Student: The target is UPF0235 protein COY07_02810, from Bacteria candidate phyla.

Target sequence: MNTKIVQLIEDLKAKSPLYIRVKVLPKSPKNEVVEVMEDGTYKIRIAAPAEGGKANAELIKFLKKALGANKITILSGKADRLKLIKVT

Starting minibinder: SHRLSQVEILALHFLFLVREGKLGAAEIVAEHLLKTAETATAEDLRFALRMLKRAIKRLKRRGYSRRQIEQVERLYRKVKRQYKKQKRREARQ

Predicted starting complex, target first:
Amino acid sequence: MNTKIVQLIEDLKAKSPLYIRVKVLPKSPKNEVVEVMEDGTYKIRIAAPAEGGKANAELIKFLKKALGANKITILSGKADRLKLIKVT
Amino acid sequence: SHRLSQVEILALHFLFLVREGKLGAAEIVAEHLLKTAETATAEDLRFALRMLKRAIKRLKRRGYSRRQIEQVERLYRKVKRQYKKQKRREARQ
């Protein structure tokens, strides 16, 4: 299990809602958390085209399953690779 | 291992959106920042105040309307009130 995902799962259990910043790398062969950048941003590969709607839908699906979340909301950055995500 | 607090994340993203000129999105983030501030430490709230002050300076330099600047100044005052409240709580502990 990815250590960075495990920490987010623990954080979500302790506090909801949980906010994370995500930088999306689209057009990838699989969905995966690549790293946490120095400013705390989660760099995530998404197996979907760069077109905002498709990559956004895949990101939401990936995070919901990976975190066991009830809902994933993109609060900001729907058209940008740098996004603020609310997890509940 | 060094993770940003929830208030720090929201404050940084608020400043980012202001710098990008995306004030509508910044307003949405501000709502979440205020709610999260209710449970934040004094140290984290101080960080948020610094980010909000930078946002206000940016708006003034770029010639935004007084109404737009005043909106963020009100946010700053609300966060500062929470900061003072939390600082007093921590001083008693």

All structures and binding effects here are computational predictions, not experimental measurements.

In the first round, does the binder hold onto the target as well with p.Ile9Val, p.His13Glu and p.Glu73Lys?

Tutor: No, it is predicted to hold far less well. In helix 1, Ile9 packs against target Arg21, while His13 hydrogen-bonds to target Arg21 and Ser76 and touches Leu82 and Leu84. Binder Glu73, in helix 4, has no lasting contact. The variant has no reliable placement, and no single mutation can be blamed.

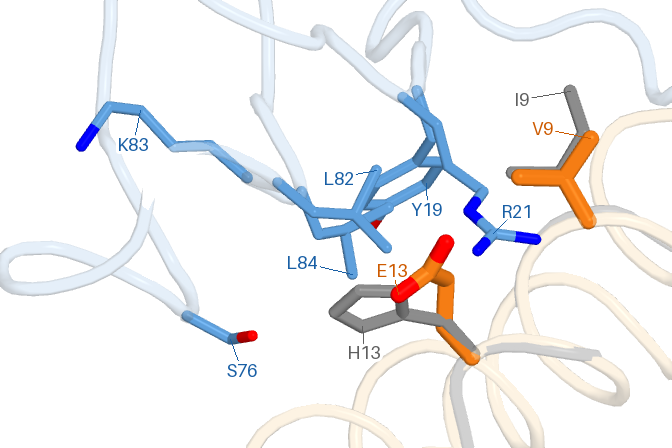
p.His13Glu and p.Ile9Val overlaid on the earlier pose, with old side chains gray, new ones orange, and target residues, including Arg21 and Ser76, blue. In every panel, a dashed line is a polar contact in that particular model; the text goes by what most predictions agree on, which may be fewer bonds.

Student: Does p.His13Ile alone reduce predicted affinity?

Tutor: Yes, greatly, leaving no trustworthy pose. Isoleucine's side chain cannot make histidine's hydrogen bonds to target Arg21 and Ser76, so this site probably needs more than hydrophobic bulk.

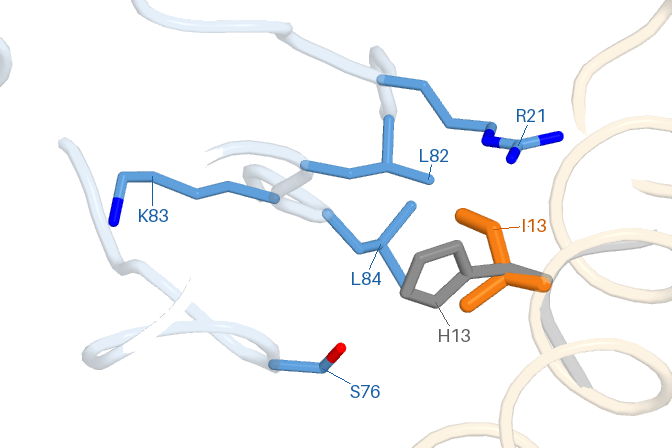
p.His13Ile overlaid on the earlier pose near target Arg21, Ser76, Leu82 and Leu84.

Student: What is your verdict on p.Arg3Asp: help, hindrance or neither?

Tutor: A large predicted hindrance. Arg3, in the binder's opening loop, rests against target Gln7 and forms a salt bridge with Asp11. The variant's docking is uncertain, plausibly because attraction to Asp11 becomes repulsion.

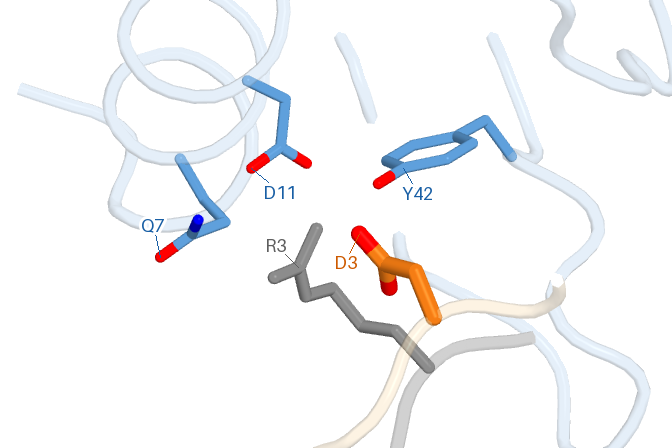
p.Arg3Asp beside target Gln7 and Asp11.

Student: Would ordering p.Leu17Lys give me a better binder?

Tutor: No, a worse one is expected. Binder Leu17, in helix 1, packs against target Ser76. Lysine instead forms a salt bridge with target Asp80, but binder Glu20 also ends up near that aspartate. Repulsion and lost packing may outweigh the new pairing.

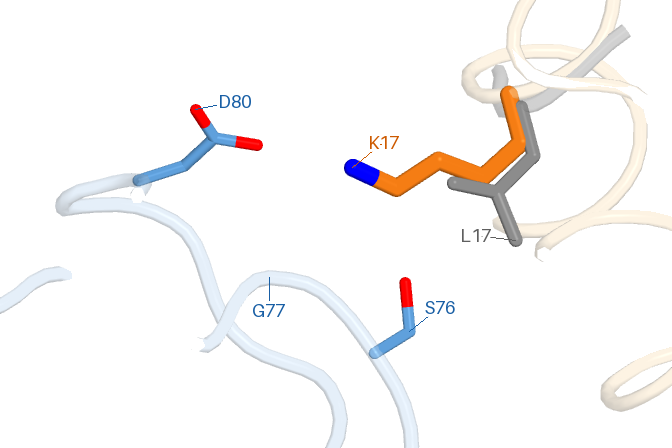
p.Leu17Lys near target Ser76 and Asp80.

Student: Does p.Gln6Pro strengthen binding?

Tutor: No, predicted binding gets far weaker, with no dependable pose. Gln6, early in helix 1, touches target Leu18 and Tyr19 and hydrogen-bonds to the Tyr19 backbone. Proline has no hydrogen to donate and may also distort the helix.

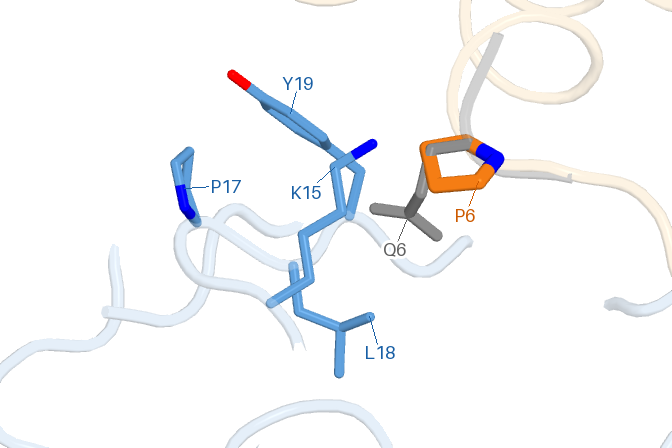
p.Gln6Pro overlaid on the earlier pose beside target Leu18 and Tyr19.

Student: Does the p.Leu10Phe variant hold on as well as the running best?

Tutor: No, its modelled hold is far poorer. Leu10, in helix 1, nestles against target Tyr19 and Leu84. Phenylalanine is hydrophobic too, yet the variant finds no convincing position, suggesting that its broad, rigid ring fits badly.

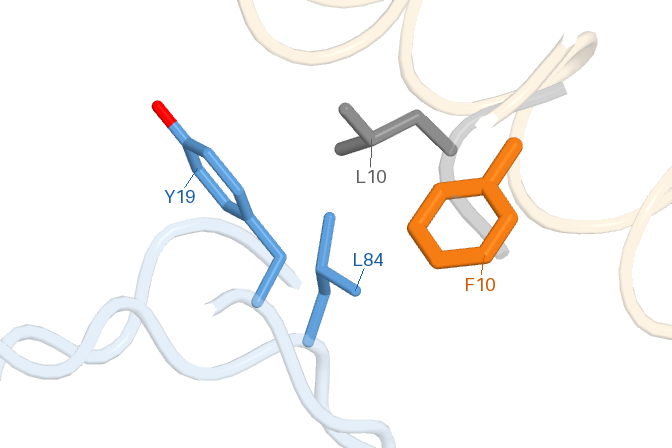
p.Leu10Phe beside target Tyr19 and Leu84.

Student: Do p.Gln6Tyr, p.Ile9Thr and p.Leu17Phe together reduce affinity?

Tutor: Yes, sharply, in the prediction. The original residues meet target Leu18, Tyr19, Arg21 and Ser76, and the variant cannot be placed reliably. Two new rings might crowd the interface, but the three effects cannot be separated.

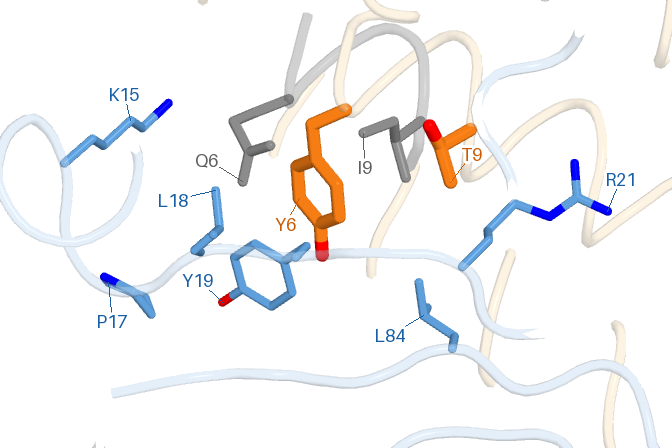
p.Gln6Tyr and p.Ile9Thr near target Leu18, Tyr19 and Arg21.

Student: How do you judge p.Gln6Val, p.Ile9Leu and p.Leu17Ser?

Tutor: As a major predicted hindrance. Leu9 reaches target Tyr19 and Ile20 as well as Arg21. However, Val6 keeps only the packing on target Tyr19, without the backbone hydrogen bond, and Ser17 lets go of target Ser76. Those losses may outweigh the wider packing.

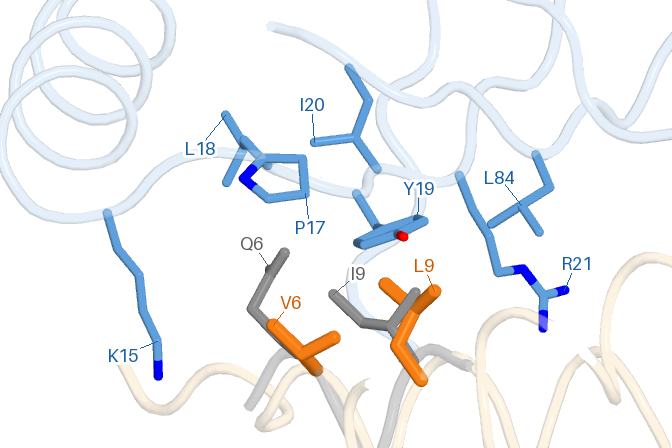
p.Ile9Leu and p.Gln6Val beside target Leu18, Tyr19, Ile20 and Arg21.

Student: Would I get a better binder with p.Gln6Pro, p.Leu10Met and p.Phe16Tyr?

Tutor: No, a far worse one is predicted, with no settled pose. Phe16, in helix 1, normally rests on target Leu82. Since p.Gln6Pro is so damaging alone, this round says little about the other two mutations.

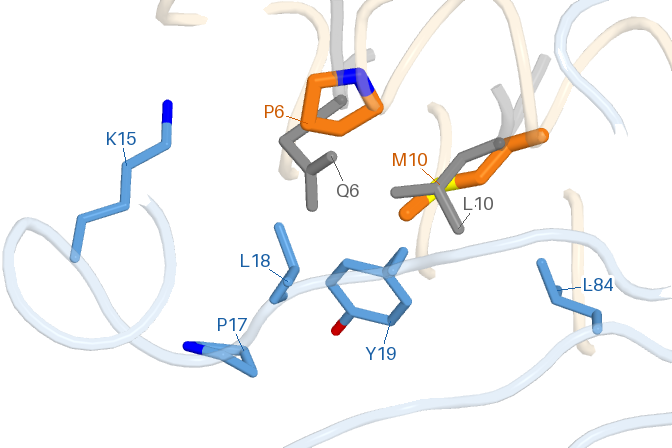
p.Gln6Pro and p.Leu10Met near target Leu18, Tyr19 and Leu84.

Student: Is binding stronger with p.Thr36Trp?

Tutor: No, it is computed to weaken. Thr36, in helix 2, only grazes target Lys15 and Tyr19, whereas tryptophan packs against both. But binder Leu10 loses target Leu84, and binder His32 loses target Lys86. The large ring may nudge the binder out of its seat.

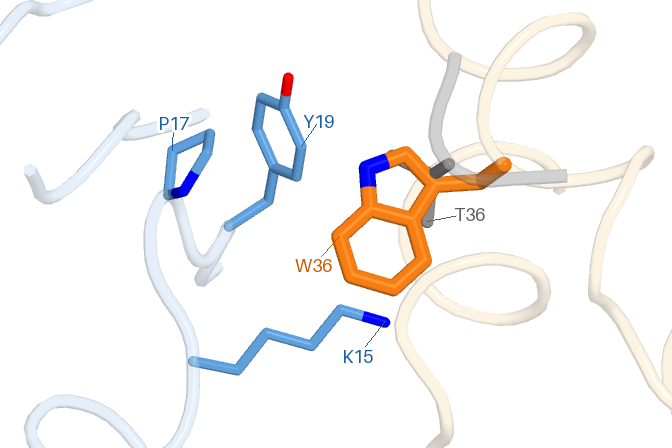
p.Thr36Trp beside target Lys15 and Tyr19.

Student: With p.Leu10Met, p.Lys22Ile and p.His32Val, does the binder keep its grip?

Tutor: No, the predicted grip loosens. Met10 preserves leucine's contacts, but the loop residue Ile22 cannot keep lysine's salt bridge to target Asp80. In helix 2, His32 hydrogen-bonds to target Tyr19 and touches it, Leu75 and Lys86; valine retains only the Tyr19 packing. Binder Leu12 gains target Asp39, while binder Leu17 and Val29 lose target Ser76 and Leu84. Any of these losses could contribute.

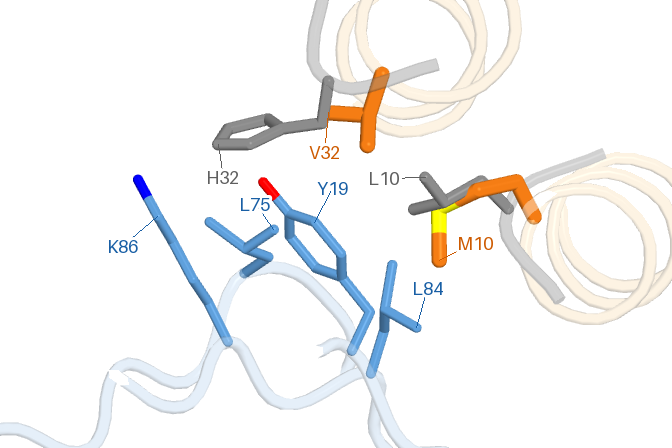
p.His32Val and p.Leu10Met near target Tyr19, Leu75, Leu84 and Lys86.

Student: Does p.His32Glu lower affinity?

Tutor: No, predicted affinity stays about the same. Glutamate keeps histidine's packing and its hydrogen bond to target Tyr19, and adds a salt bridge with target Lys86. That brings no clear gain, perhaps because charged groups must shed water to pair. The starting design remains the running best.

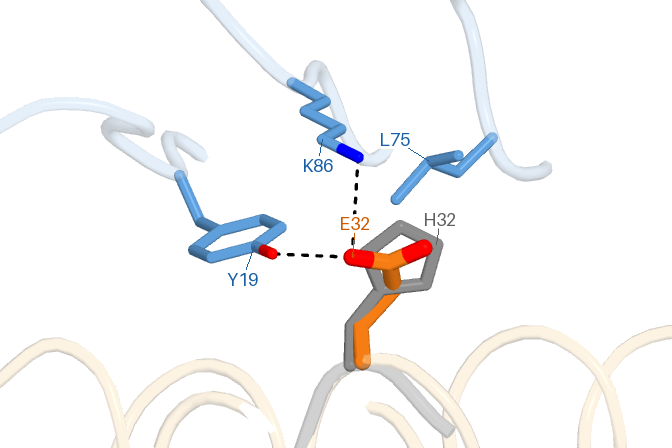
p.His32Glu beside target Tyr19, Leu75 and Lys86.

Student: Do p.Leu10Pro, p.Leu17Arg and p.Thr36Ile help or hinder?

Tutor: They are predicted to hinder severely, and the docking is unresolved. Proline could disrupt helix 1 where Leu10 meets target Tyr19 and Leu84, though the other mutations may share the blame.

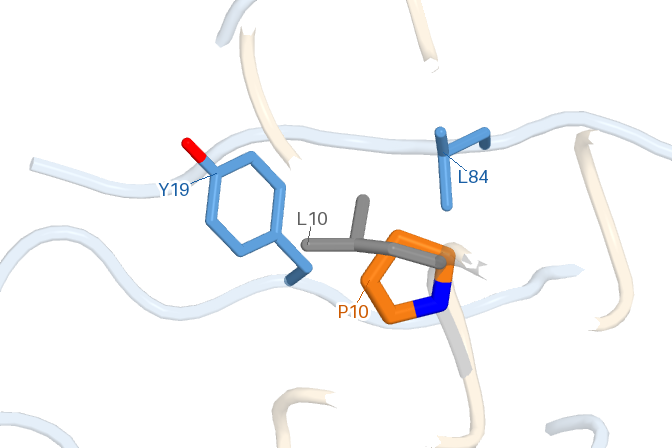
p.Leu10Pro overlaid on the earlier pose beside target Tyr19 and Leu84.

Student: Would ordering p.Gln6Ile, p.Leu10Glu and p.Thr36Ser get me a better binder?

Tutor: No, expect a far worse one, again without a credible pose. Ile6 lacks glutamine's hydrogen-bonding amide, and Glu10 would put a charge against target Tyr19 and Leu84. Either could hurt, and the effect of Ser36 is unknown.

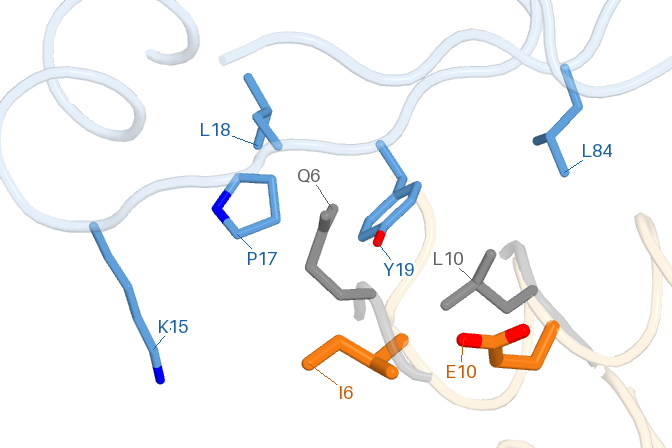
p.Gln6Ile and p.Leu10Glu near target Leu18, Tyr19 and Leu84.

Student: Does p.Gln6Asn strengthen binding?

Tutor: Yes, predicted binding is far stronger, and this becomes the running best. Asparagine keeps the packing on target Leu18 and Tyr19 and hydrogen-bonds to the backbone of both Pro17 and Tyr19, where glutamine bonds only to Tyr19. One carbon shorter, it seems to position its amide better. Binder Arg3 trades target Gln7 for Leu8 and gains a hydrogen bond to the Tyr19 backbone, while binder Leu17 leaves target Ser76.

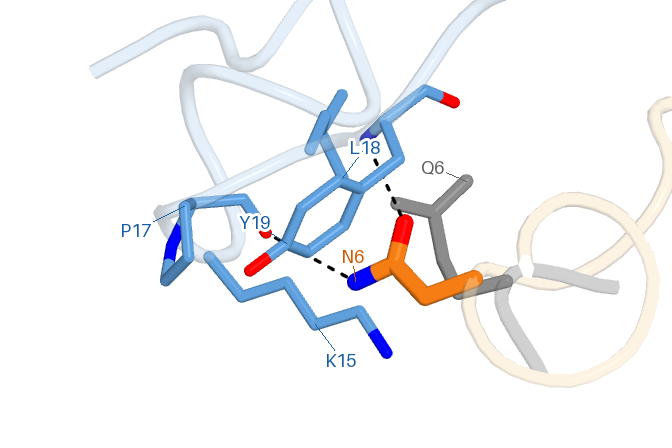
p.Gln6Asn beside target Pro17, Leu18 and Tyr19.

Student: If p.Ile9Thr, p.Phe16Tyr and p.Glu20Arg are added to that, does it still hold on as well?

Tutor: Yes, and better, according to the prediction, so all three are kept. Thr9 adds target Ile20 to the Tyr19 and Arg21 contacts that Ile9 makes in the running best. Tyr16 stays on target Leu82, and its hydroxyl allows a hydrogen bond to Asp80. Position 20, in helix 1, goes from no lasting contact to brushing target Asp80, whose charge should suit arginine better than glutamate. Binder Arg3 loses its new backbone bond. No one mutation can take the credit, particularly as p.Ile9Thr and p.Phe16Tyr each appear earlier in poor combinations.

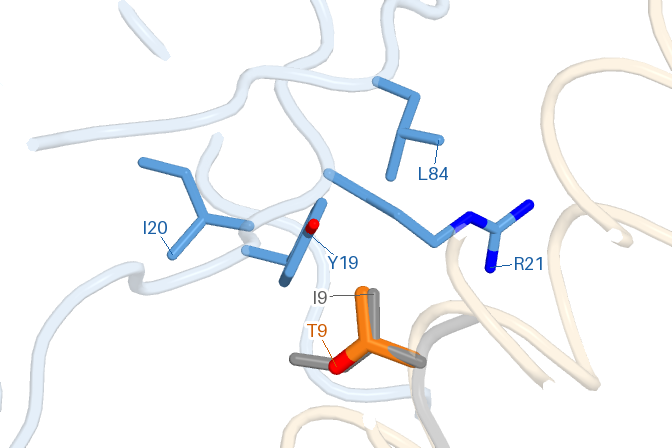
p.Ile9Thr beside target Tyr19, Ile20 and Arg21.

Student: Which design is best overall?

Tutor: That one, carrying p.Gln6Asn, p.Ile9Thr, p.Phe16Tyr and p.Glu20Arg. It is predicted to bind far better than the start, with a confidently modelled interface.

Its sequence: SHRLSNVETLALHFLYLVRRGKLGAAEIVAEHLLKTAETATAEDLRFALRMLKRAIKRLKRRGYSRRQIEQVERLYRKVKRQYKKQKRREARQ

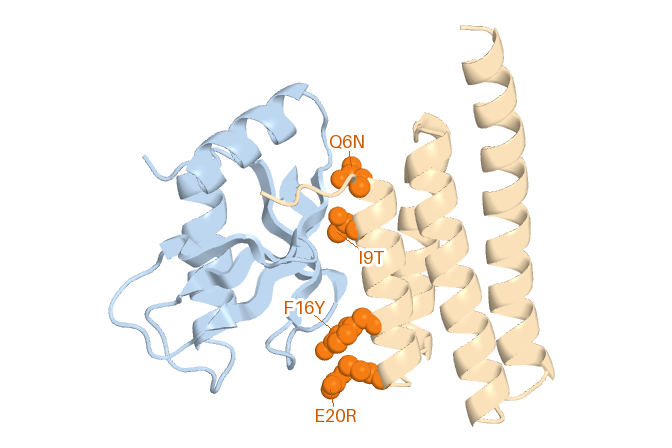
The final complex, with the target pale blue, the binder pale orange, and side chains that differ from the start as orange spheres.

Student: So what does this target want from a binder?

Tutor: The predictions favor a helix laid across the target strands bearing Tyr19, Arg21, Ser76, Leu82 and Leu84. The clearest gain is a short amide at binder position 6, bonding to the target backbone at Pro17 and Tyr19. They also favor leucine at 10 against target Tyr19 and Leu84, histidine at 13 bonding to target Arg21 and Ser76, and a positive residue at 3 facing target Asp11.

Threonine at 9, with tyrosine at 16 and arginine at 20 toward target Asp80, is favored as a set. In helix 2, Val29 covers target Leu84, and position 32 accepts histidine or glutamate, both hydrogen-bonding to target Tyr19.

The predictions argue against proline in helix 1, large rings at 10 or 36, a negative charge at 3, and hydrophobic replacements for the hydrogen-bonding residues at 6 and 13. They also discourage lysine at 17, since a new salt bridge alone does not ensure a gain.